# Shaping an antibody against a phage tail assembly chaperone

Our target is a phage tail assembly chaperone protein (E, or 41 or 14) from Moraxella cuniculi DSM 21768, possibly one domain of it: MSKFTRDTLLKAIAKPAKPKQVTVGDQSFYIRKISVKEQSELAKLNDGKDADVFQGVANLALVGLSDEDGNQLLTTDDLDAVLQMPVEMLFGLADQINHFNGFNKTVETAEKN

Our starting binder is an antibody Fv: VH: DVQLQESGPSLVKPSQTLSLTCSVTGDTRNIYIWSWIRKFPGNRLEYMGYVLLRDMTYYNPSLKSRISITRDTSKNQYYLDLNSVTTEDTATYYCANYLGDYWGQGTLVTVSA VL: DIVLTQSPATLSVTPGNSVSLSCRASQSRKDKLHWYQQKSHESPRLLIKYVSTLESGIPSRFRGRGRGTRFRLSINSVETEDFGMYFCQQTSGYSYTFGGGTKLEIK

Predicted complex (target, then binder):
């Protein structure tokens, strides 16, 4: 790793960040860092015709929940299951994911002054 | 049963910051999204913005350079700060939850020299 | 920006008659449209959520319908307590907006 090249850079940035273990209520979860590409896809999901704040929170959980290795655990096929979570658990997870990723707000709030 | 109540000054001078507090009492376990709404003379309503989770916010684009909504979960309070007010900010200010199941009584704020 | 246009601005009606209030969205709102009533000196009151779902405690004479960009609130046999302001609200996405309101007044 003493030489900075295109190949060593691309290899380094492809490595997933280490996930974080968090507890919400009495349940434990792994949460992950969300890539720039995933943030863009999250913004598109949140801009859909049926999107609202609850689906936005659920979409954040879909992208931000992780296995032990930092890989995305859920897909958009799991949205209905995520929406059936207790509201305090879903919002607690979303809060943890948001802060782990440095998102104080959704993509729309990135324009805040 | 949930109760919301606005408090703060009823008179603010132009160019100052309007600061309001919403105090929340009762069983808030199912209330996660905390809004500010104002009614102008002439009965027009404007949705100003909201805060959810710890500090995730959305602001109406017409206000986003002047508005801040924050909360203190330990006090069951959330706040509105509106900077650089003009006489056009004279309105009745309401705090409310998402979809407006619960509203405060409203507080009239007059902006006048 | 989503604009909600309510019409008419004022609707005069004799109690016992039925009315219909219009809300038109500048873009499709599918099912994220809600209706509020506000009487003088009161806070707004949610009547109907998601186009057509009555809130608990709201009389069945209130009915919402619509699709896409065109929505209506109907009041069958208007009663004296129904006079006041009516607002539609959209909550699609994160930018929530209200319509300009319709004043329902006694004829």
């Amino acid at each position: 790793m003493s030489k900075f090249t295109r190949d060593t850079l691309l290899k380094a940035i492809a490595k997933p960040a280490k996930p974080k273990q968090v507890t919400v209520g009495d349940q434990s979860f792994y949460i992950r860092k969300i890539s720039v590409k995933e943030q863009s896809e999250l913004a598109k999901l949140n801009d859909g015709k049926d999107a609202d704040v609850f689906q936005g929170v659920a979409n954040l959980a879909l992208v931000g929940l992780s296995d032990e290795d930092g890989n995305q655990l859920l897909t958009t096929d799991d949205l209905d299951a995520v929406l059936q979570m207790p509201v305090e658990m879903l919002f607690g997870l979303a809060d943890q994911i948001n802060h782990f990723n440095g998102f104080n707000k959704t993509v729309e709030t990135a324009e805040k002054n | 049963d949930v109760q919301l109540q606005e408090s703060g000054p009823s008179l603010v001078k132009p160019s100052q910051t309007l600061s309001l507090t919403c105090s929340v009492t009762g069983d808030t376990r199912n209330i996660y999204i905390w809004s500010w709404i104002r009614k102008f003379p002439g009965n027009r309503l404007e949705y100003m913005g909201y805060v959810l989770l710890r500090d995730m916010t959305y602001y109406n684009p017409s206000l986003k350079s002047r508005i801040s909504i924050t909360r203190d979960t330990s006090k069951n309070q959330y706040y509105l700060d509106l900077n650089s007010v003009t006489t056009e900010d004279t309105a009745t200010y309401y705090c409310a939850n998402y979809l407006g199941d619960y509203w405060g009584q409203g507080t009239l704020v007059t902006v006048s020299a | 920006d989503i604009v909600l246009t309510q019409s008419p601005a004022t609707l005069s009606v004799t109690p016992g008659n039925s009315v219909s209030l219009s809300c038109r969205a500048s873009q499709s709102r599918k099912d994220k449209l809600h209706w509020y009533q506000q009487k003088s000196h009161e806070s707004p009151r949610l009547l109907i959520k998601y186009v057509s779902t009555l809130e608990s405690g709201i009389p069945s004479r209130f009915r919402g319908r619509g699709r896409g960009t065109r929505f209506r609130l109907s009041i069958n046999s208007v009663e004296t307590e129904d006079f006041g302001m009516y607002f539609c609200q959209q909550t699609s996405g994160y930018s929530y907006t209200f319509g300009g309101g319709t004043k329902l007044e006694i004829k």

Binder residues carry the label VH or VL, unlabelled residues belong to the target, and numbering is sequential along each chain. The structures are computed, so every binding effect you hear about is a prediction, not a measurement.

Let's look at the site. The target's helices present hydrophobic Val53, Phe54, Val87 and Phe91, bordered by acidic Glu88 and Asp95. Initially, VH covers this surface, while VL meets Asn46, Ala51 and Val53. Each candidate adds substitutions to the running best.

## 1. CDR-H1, CDR-H2 and CDR-L3

When VH p.Tyr32Met/VH p.Thr57Arg/VL p.Tyr96Leu is introduced, predicted binding improves. VH Met32 keeps the tyrosine's contacts with Glu88 and Phe91 but loses Val87 and a hydrogen bond. VH Arg57 grazes Val107 and Glu108, and VL Leu96 gives up a faint touch on Val53. The pose shifts, bringing VH Asn30 against Val87. We carry all three forward, unable yet to assign credit.

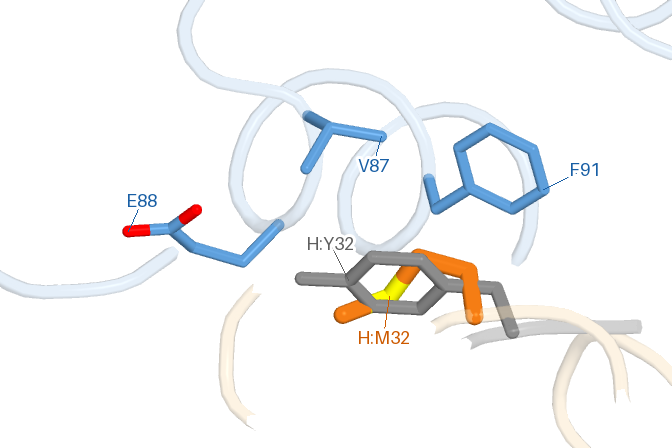
VH p.Tyr32Met beside Val87, Glu88 and Phe91, with the old side chain gray, the new one orange and target residues blue. Here and below, any dashes link polar atoms that lie close in one sampled model; some don't hold up in repeat predictions, and the text doesn't count them.

## 2. CDR-H1 and CDR-H2

Our summary for VH p.Met32Tyr/VH p.Arg57Thr is a neutral change in predicted binding. VH Tyr32 regains Val87, while VH Thr57 makes no lasting contact. Since this undoes both VH substitutions, the earlier gain probably comes from VL Leu96, perhaps by letting the pose settle. The running best stays.

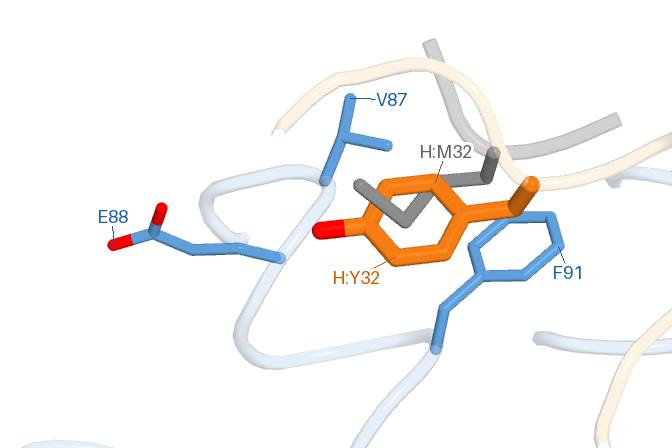
VH p.Met32Tyr beside Val87, Glu88 and Phe91.

## 3. CDR-H1 and CDR-H3

VH p.Met32Arg/VH p.Tyr98Val is expected to lower affinity sharply. The complex cannot be modelled reliably, so we reason from the old contacts. Arginine puts a charge near Phe91, and valine may be too short to cover Val53 and Phe54 as VH Tyr98 does.

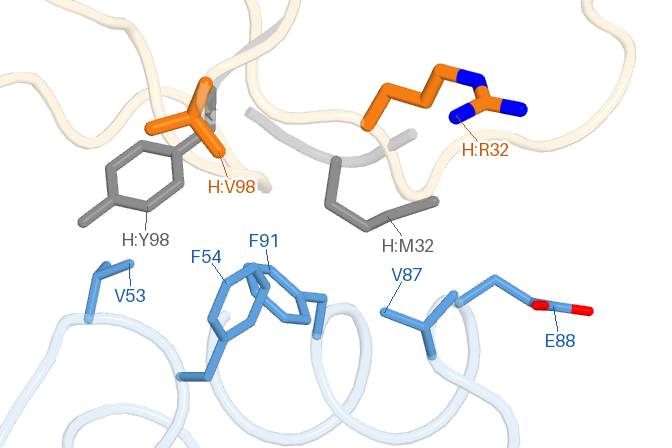
VH p.Met32Arg/VH p.Tyr98Val laid onto the earlier pose, near Val53, Phe54, Glu88 and Phe91.

## 4. CDR-H1 and CDR-L3

Predicted affinity following VH p.Met32Asp/VL p.Ser92Ala turns out far lower, and the binder's placement is uncertain. Aspartate would face like-charged Glu88 and nonpolar Phe91, an unpromising setting. Alanine also removes the hydroxyl of VL Ser92, which hydrogen-bonds to the Lys49 backbone.

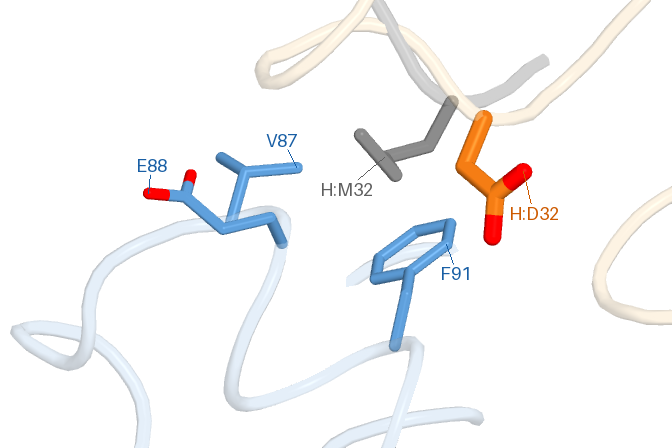
VH p.Met32Asp beside Val87, Glu88 and Phe91.

## 5. CDR-H1, CDR-H3 and CDR-L3

When VH p.Ile33Phe/VH p.Tyr98Ser/VL p.Ser92Phe enters the running best, predicted binding declines steeply, leaving no dependable structure. VH Ile33 nestles among Val53, Phe54 and Phe91, where a ring might not fit. Serine strips the aromatic cover from Phe54, and VL Phe92 cannot keep the bond to Lys49. Any of these could be responsible.

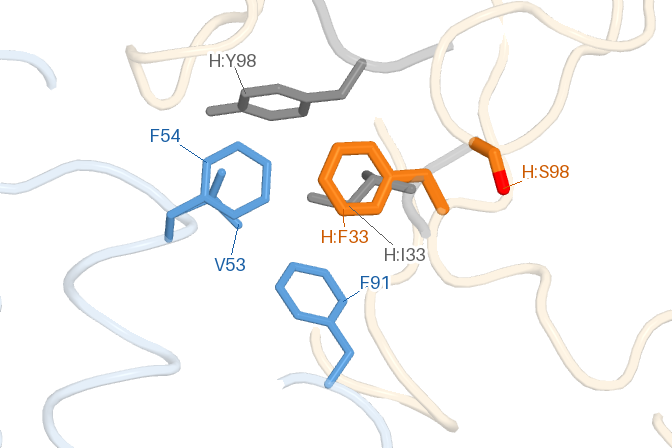
VH p.Ile33Phe/VH p.Tyr98Ser near Val53, Phe54 and Phe91.

## 6. CDR-L1 and CDR-L3

For VL p.Lys30Ser/VL p.Leu96Ala, the forecast is an improvement. VL Lys30 trades its salt bridge with Asp50 for a serine's light touch, and VL position 96 has no stable contact before or after. Elsewhere, VH Leu52 gains Val53. Smaller side chains may allow a closer fit, though the contacts hardly explain the gain. We keep both.

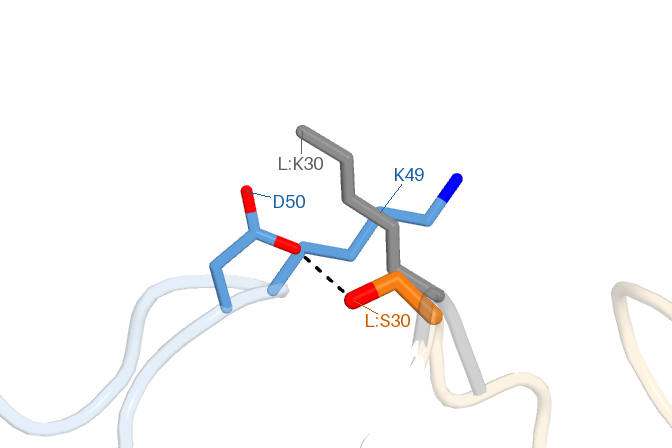
VL p.Lys30Ser near Lys49 and Asp50.

## 7. CDR-H2

VH p.Leu52Tyr/VH p.Leu53Phe is expected to raise affinity. VH Tyr52 retains Val53 and Phe91. VH Phe53 keeps Phe91, Ala94 and Asp95 and extends to Val57 and Asn98. The broad rings plausibly fill the space between the helices better, outweighing neighboring losses such as the backbone hydrogen bond from VH Arg54 to Asp95. Both join the running best.

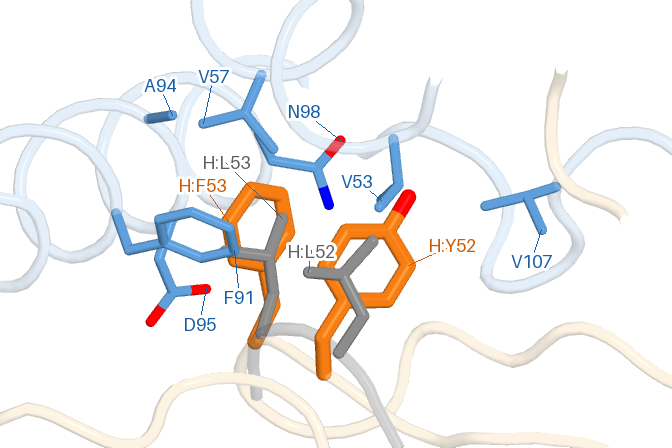
VH p.Leu52Tyr/VH p.Leu53Phe among Val53, Val57, Phe91, Ala94, Asp95 and Asn98.

## 8. CDR-H1 and CDR-L3

Modelled affinity after VH p.Arg29Ile/VL p.Gly93Gln comes out lower. VH Ile29 loses arginine's slight contact with Glu88. VL Gly93 forms backbone-to-backbone hydrogen bonds with Ala51 and Val53, whereas glutamine only brushes Leu45, Asp47 and Gln55 in a different pose. Having no side chain may be what lets glycine approach so closely.

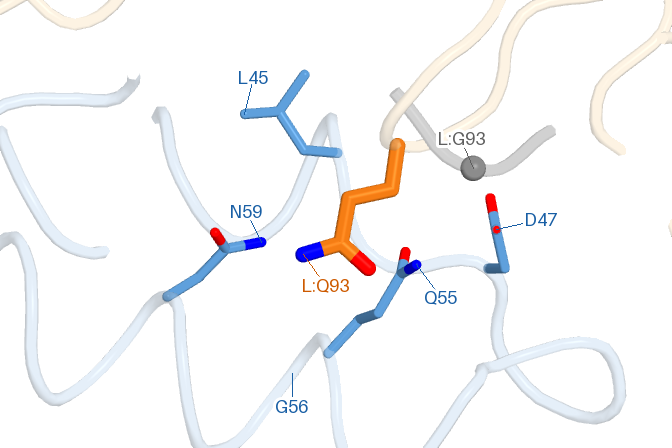
VL p.Gly93Gln near Leu45, Asp47 and Gln55, with the old binder laid onto the new pose.

## 9. CDR-H2

With VH p.Phe53Met/VH p.Met56Trp, predicted binding declines. VH Met53 holds Ala94 and Asp95 but lets go of Val57, Phe91 and Asn98. VH Trp56 meets Asn98 instead of Asn104 and Lys105. Despite new contacts elsewhere, a flexible chain seems a poor replacement for the phenyl ring, though tryptophan may share the blame.

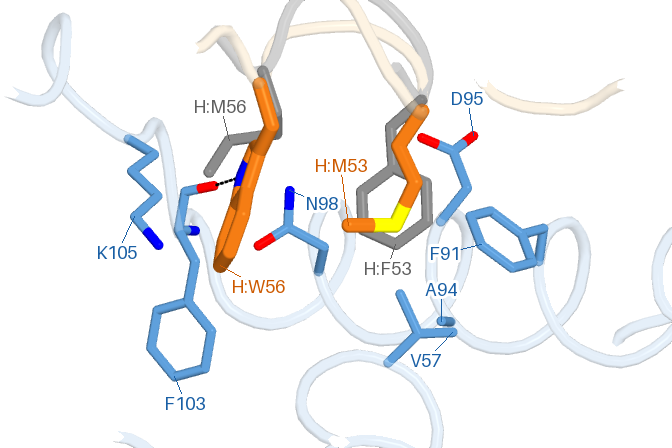
VH p.Phe53Met/VH p.Met56Trp near Val57, Phe91, Asp95, Asn98 and Lys105.

## 10. CDR-L2 and CDR-L3

In summary, VL p.Tyr50His/VL p.Tyr94Glu is a predicted setback. VL Tyr50 only skims Phe54, but VL Tyr94 rests against Val53 and Val107. Neither replacement holds a contact, and the pose shifts. A carboxylate is probably ill suited to those valines.

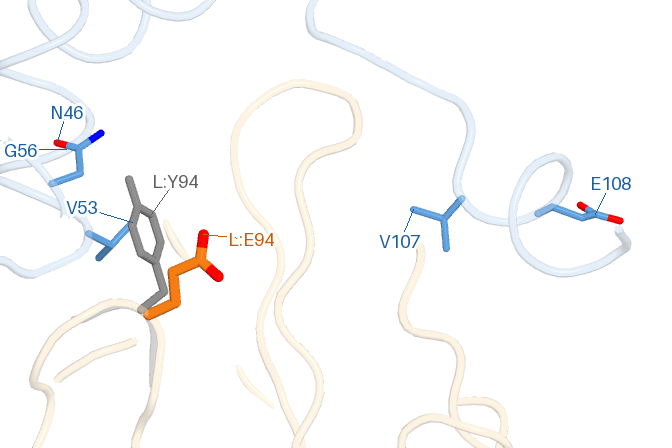
VL p.Tyr94Glu near Val53, Val107 and Glu108.

## 11. CDR-H1 and CDR-H2

VH p.Met32Tyr/VH p.Arg57Pro is expected to leave affinity intact. Methionine and tyrosine both cover Val87, Glu88 and Phe91. Proline, which lacks an amide hydrogen, loses the backbone bond between VH Arg57 and Val107. Meanwhile, VH Tyr52 gains Val57 and VH Arg54 recovers its backbone bond to Asp95, perhaps compensating. We retain the running best.

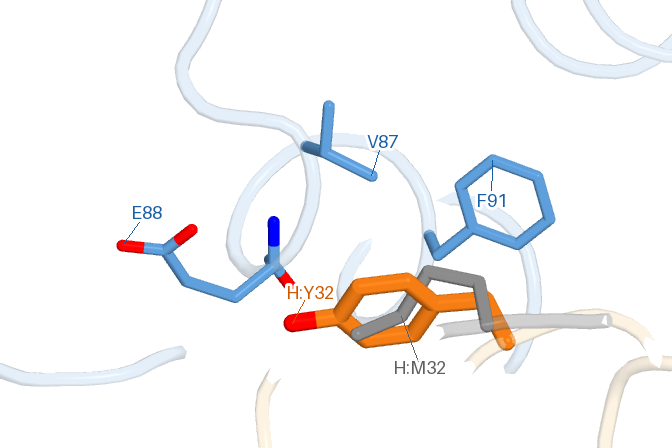
VH p.Met32Tyr against Val87, Glu88 and Phe91.

## 12. CDR-H2

Computed affinity following VH p.Phe53Ile/VH p.Arg57Leu turns out lower. VH Ile53 keeps Phe91 and Asn98 but misses Val57, Ala94 and Asp95. VH Leu57 loses the backbone bond to Val107. Because that loss was tolerated with proline, the missing ring is the likelier cause.

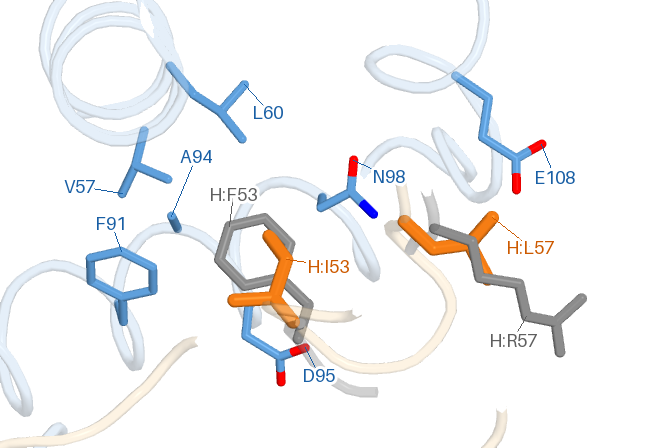
VH p.Phe53Ile/VH p.Arg57Leu near Val57, Phe91, Ala94, Asp95, Asn98 and Glu108.

## 13. CDR-H1 and CDR-L3

When we introduce VH p.Ile33Val/VL p.Tyr94Asn, predicted binding weakens. One carbon shorter, VH Val33 keeps Phe91 but no longer reaches Val53 or Phe54. Small, polar VL Asn94 merely grazes the valines that tyrosine covers. Both changes appear to thin the hydrophobic packing around Val53.

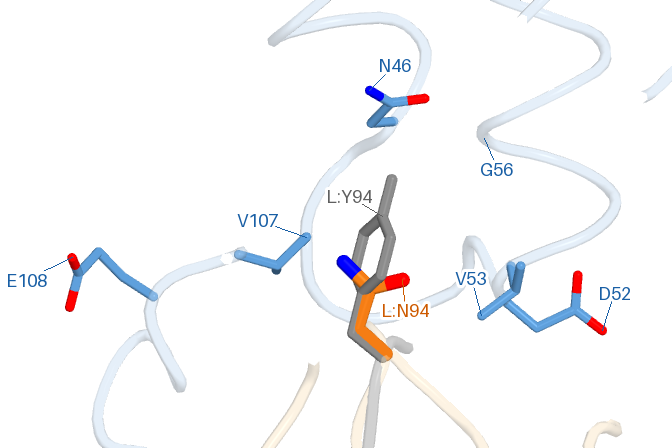
VL p.Tyr94Asn near Asp52, Val53 and Val107.

## 14. CDR-H2 and CDR-L3

The prediction for VH p.Asp55Arg/VH p.Tyr58Arg/VL p.Ser92Leu is a setback. VH Arg55 replaces a salt bridge to Lys105 with a like charge, and VH Arg58 loosens the hold on Val107. VL Leu92 gains contact with Asp50, where serine only brushed Ala51. The arginines look the more probable cost.

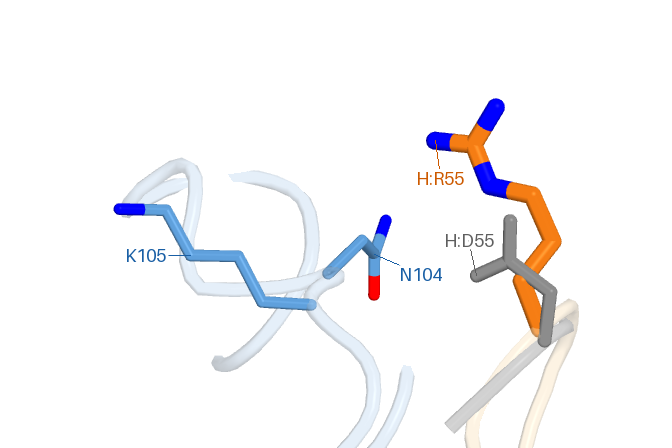
VH p.Asp55Arg near Asn104 and Lys105.

## 15. CDR-L3

VL p.Gly93Ala/VL p.Tyr94Phe is expected to lower affinity greatly, and no trustworthy pose emerges. Notice how little changes: a methyl added, a hydroxyl removed. The methyl may disrupt the backbone pairing of VL Gly93 with Ala51 and Val53, consistent with the glutamine result, but we cannot exclude a role for the hydroxyl.

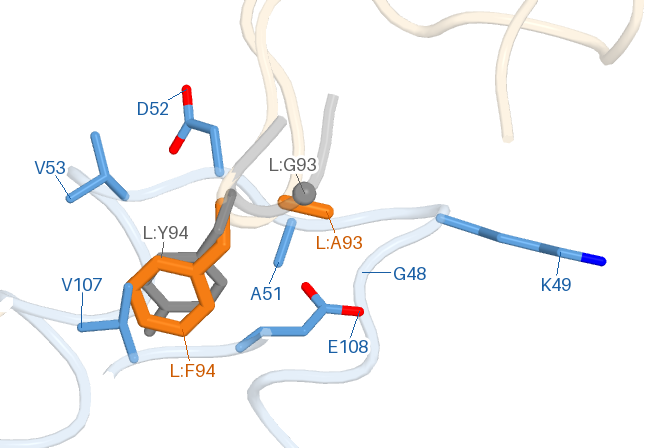
VL p.Gly93Ala/VL p.Tyr94Phe laid onto the earlier pose, near Ala51, Val53 and Val107.

## 16. CDR-H2, CDR-L1 and CDR-L2

After VH p.Tyr52Val/VL p.Gln27Trp/VL p.Tyr50Trp, predicted affinity is lower. VH Val52 loses Val53, neighboring VH Phe53 loses Val57 and Asn98, and VH Asp55 sits near like-charged Asp95. VL position 27 stays out of contact, and VL Trp50 skims Asp52 instead of Phe54. The tyrosine at VH 52 may therefore brace its whole loop.

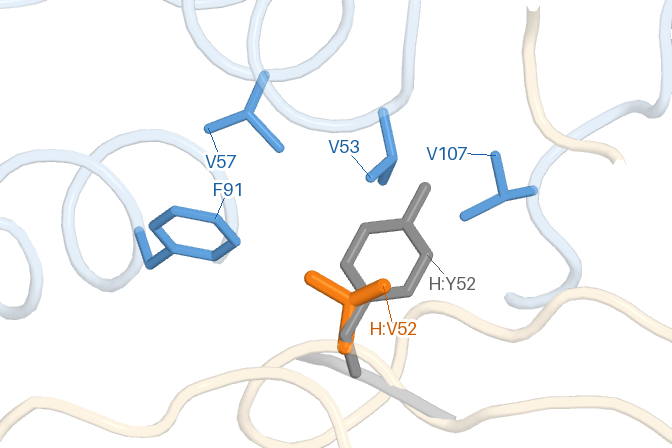
VH p.Tyr52Val near Val53, Val57 and Phe91.

## 17. CDR-H2 and CDR-L3

When VH p.Met56Thr/VL p.Ser92Leu is introduced, predicted binding improves. VH Thr56 exchanges methionine's packing against Asn104 and Lys105 for lighter contacts, and VL Leu92 again meets Asp50. The target's tail now engages VL: VL Asp1 hydrogen-bonds to Asn113, VL Ile2 contacts Glu111, and VL Arg29 forms a salt bridge with Glu111. This wider interface may explain the gain, and we keep both substitutions.

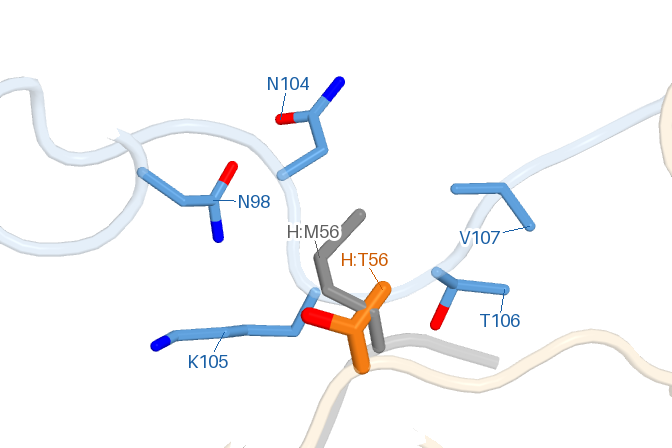
VH p.Met56Thr near Asn98, Asn104, Lys105 and Val107.

## 18. CDR-H2

Our summary for VH p.Asp55Ser/VH p.Thr56Ile is a large predicted setback, with the binding arrangement unresolved. Serine cannot sustain the salt bridge to Lys105, and isoleucine adds nonpolar bulk where threonine sits lightly. Both candidates lacking VH Asp55 fare worse, suggesting its charge matters, although neither isolates it.

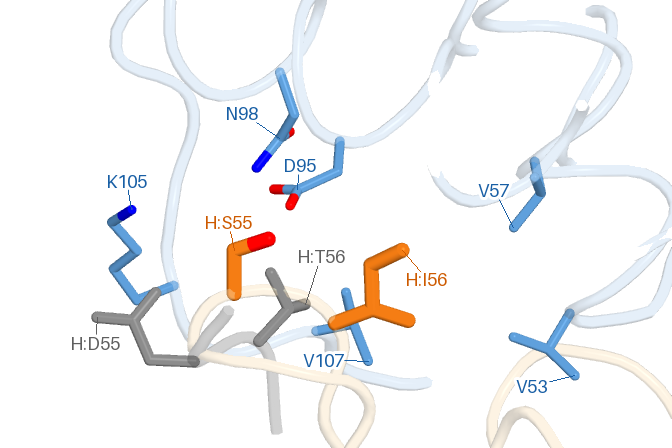
VH p.Asp55Ser/VH p.Thr56Ile laid onto the earlier pose, near Asn98, Lys105 and Val107.

## What this target wants

The best design overall is candidate 17: VH: DVQLQESGPSLVKPSQTLSLTCSVTGDTRNIMIWSWIRKFPGNRLEYMGYVYFRDTRYYNPSLKSRISITRDTSKNQYYLDLNSVTTEDTATYYCANYLGDYWGQGTLVTVSA VL: DIVLTQSPATLSVTPGNSVSLSCRASQSRSDKLHWYQQKSHESPRLLIKYVSTLESGIPSRFRGRGRGTRFRLSINSVETEDFGMYFCQQTLGYSATFGGGTKLEIK

It carries VH p.Tyr32Met/p.Leu52Tyr/p.Leu53Phe/p.Met56Thr/p.Thr57Arg and VL p.Lys30Ser/p.Ser92Leu/p.Tyr96Ala. It is predicted to bind far better than the start, through a confidently modelled interface.

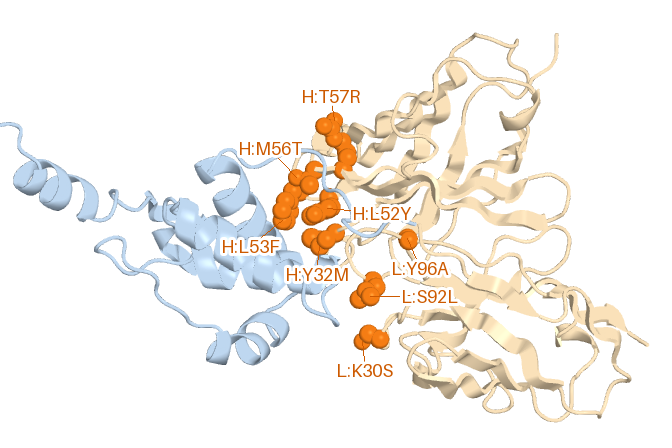
The final complex, with the target pale blue, the binder pale orange and side chains that differ from the start as orange spheres.

So what do the predictions favor? Most substitutions come in groups, so these preferences are inferences. At the center, they favor hydrophobic cover for Val53, Phe54, Val57 and Phe91, supplied by VH Ile33 and the rings of VH Tyr52, VH Phe53 and VH Tyr98. Either methionine or tyrosine serves at VH 32.

Along the target's loops, they favor VL Gly93 for backbone pairing, VL Tyr94 against Val53 and Val107, and small residues at VL 30 and VL 96. At the rim, the final model pairs opposite charges: VH Asp55 with Lys105, VH Arg54 with Asp95, VH Lys64 with Glu108, and VL Arg29 with Glu111.

They argue against shrinking the central side chains, resizing VH Ile33, placing a charge at VH 32 or a polar replacement at VL 94, removing the acid at VH 55, and adding a side chain at VL 93.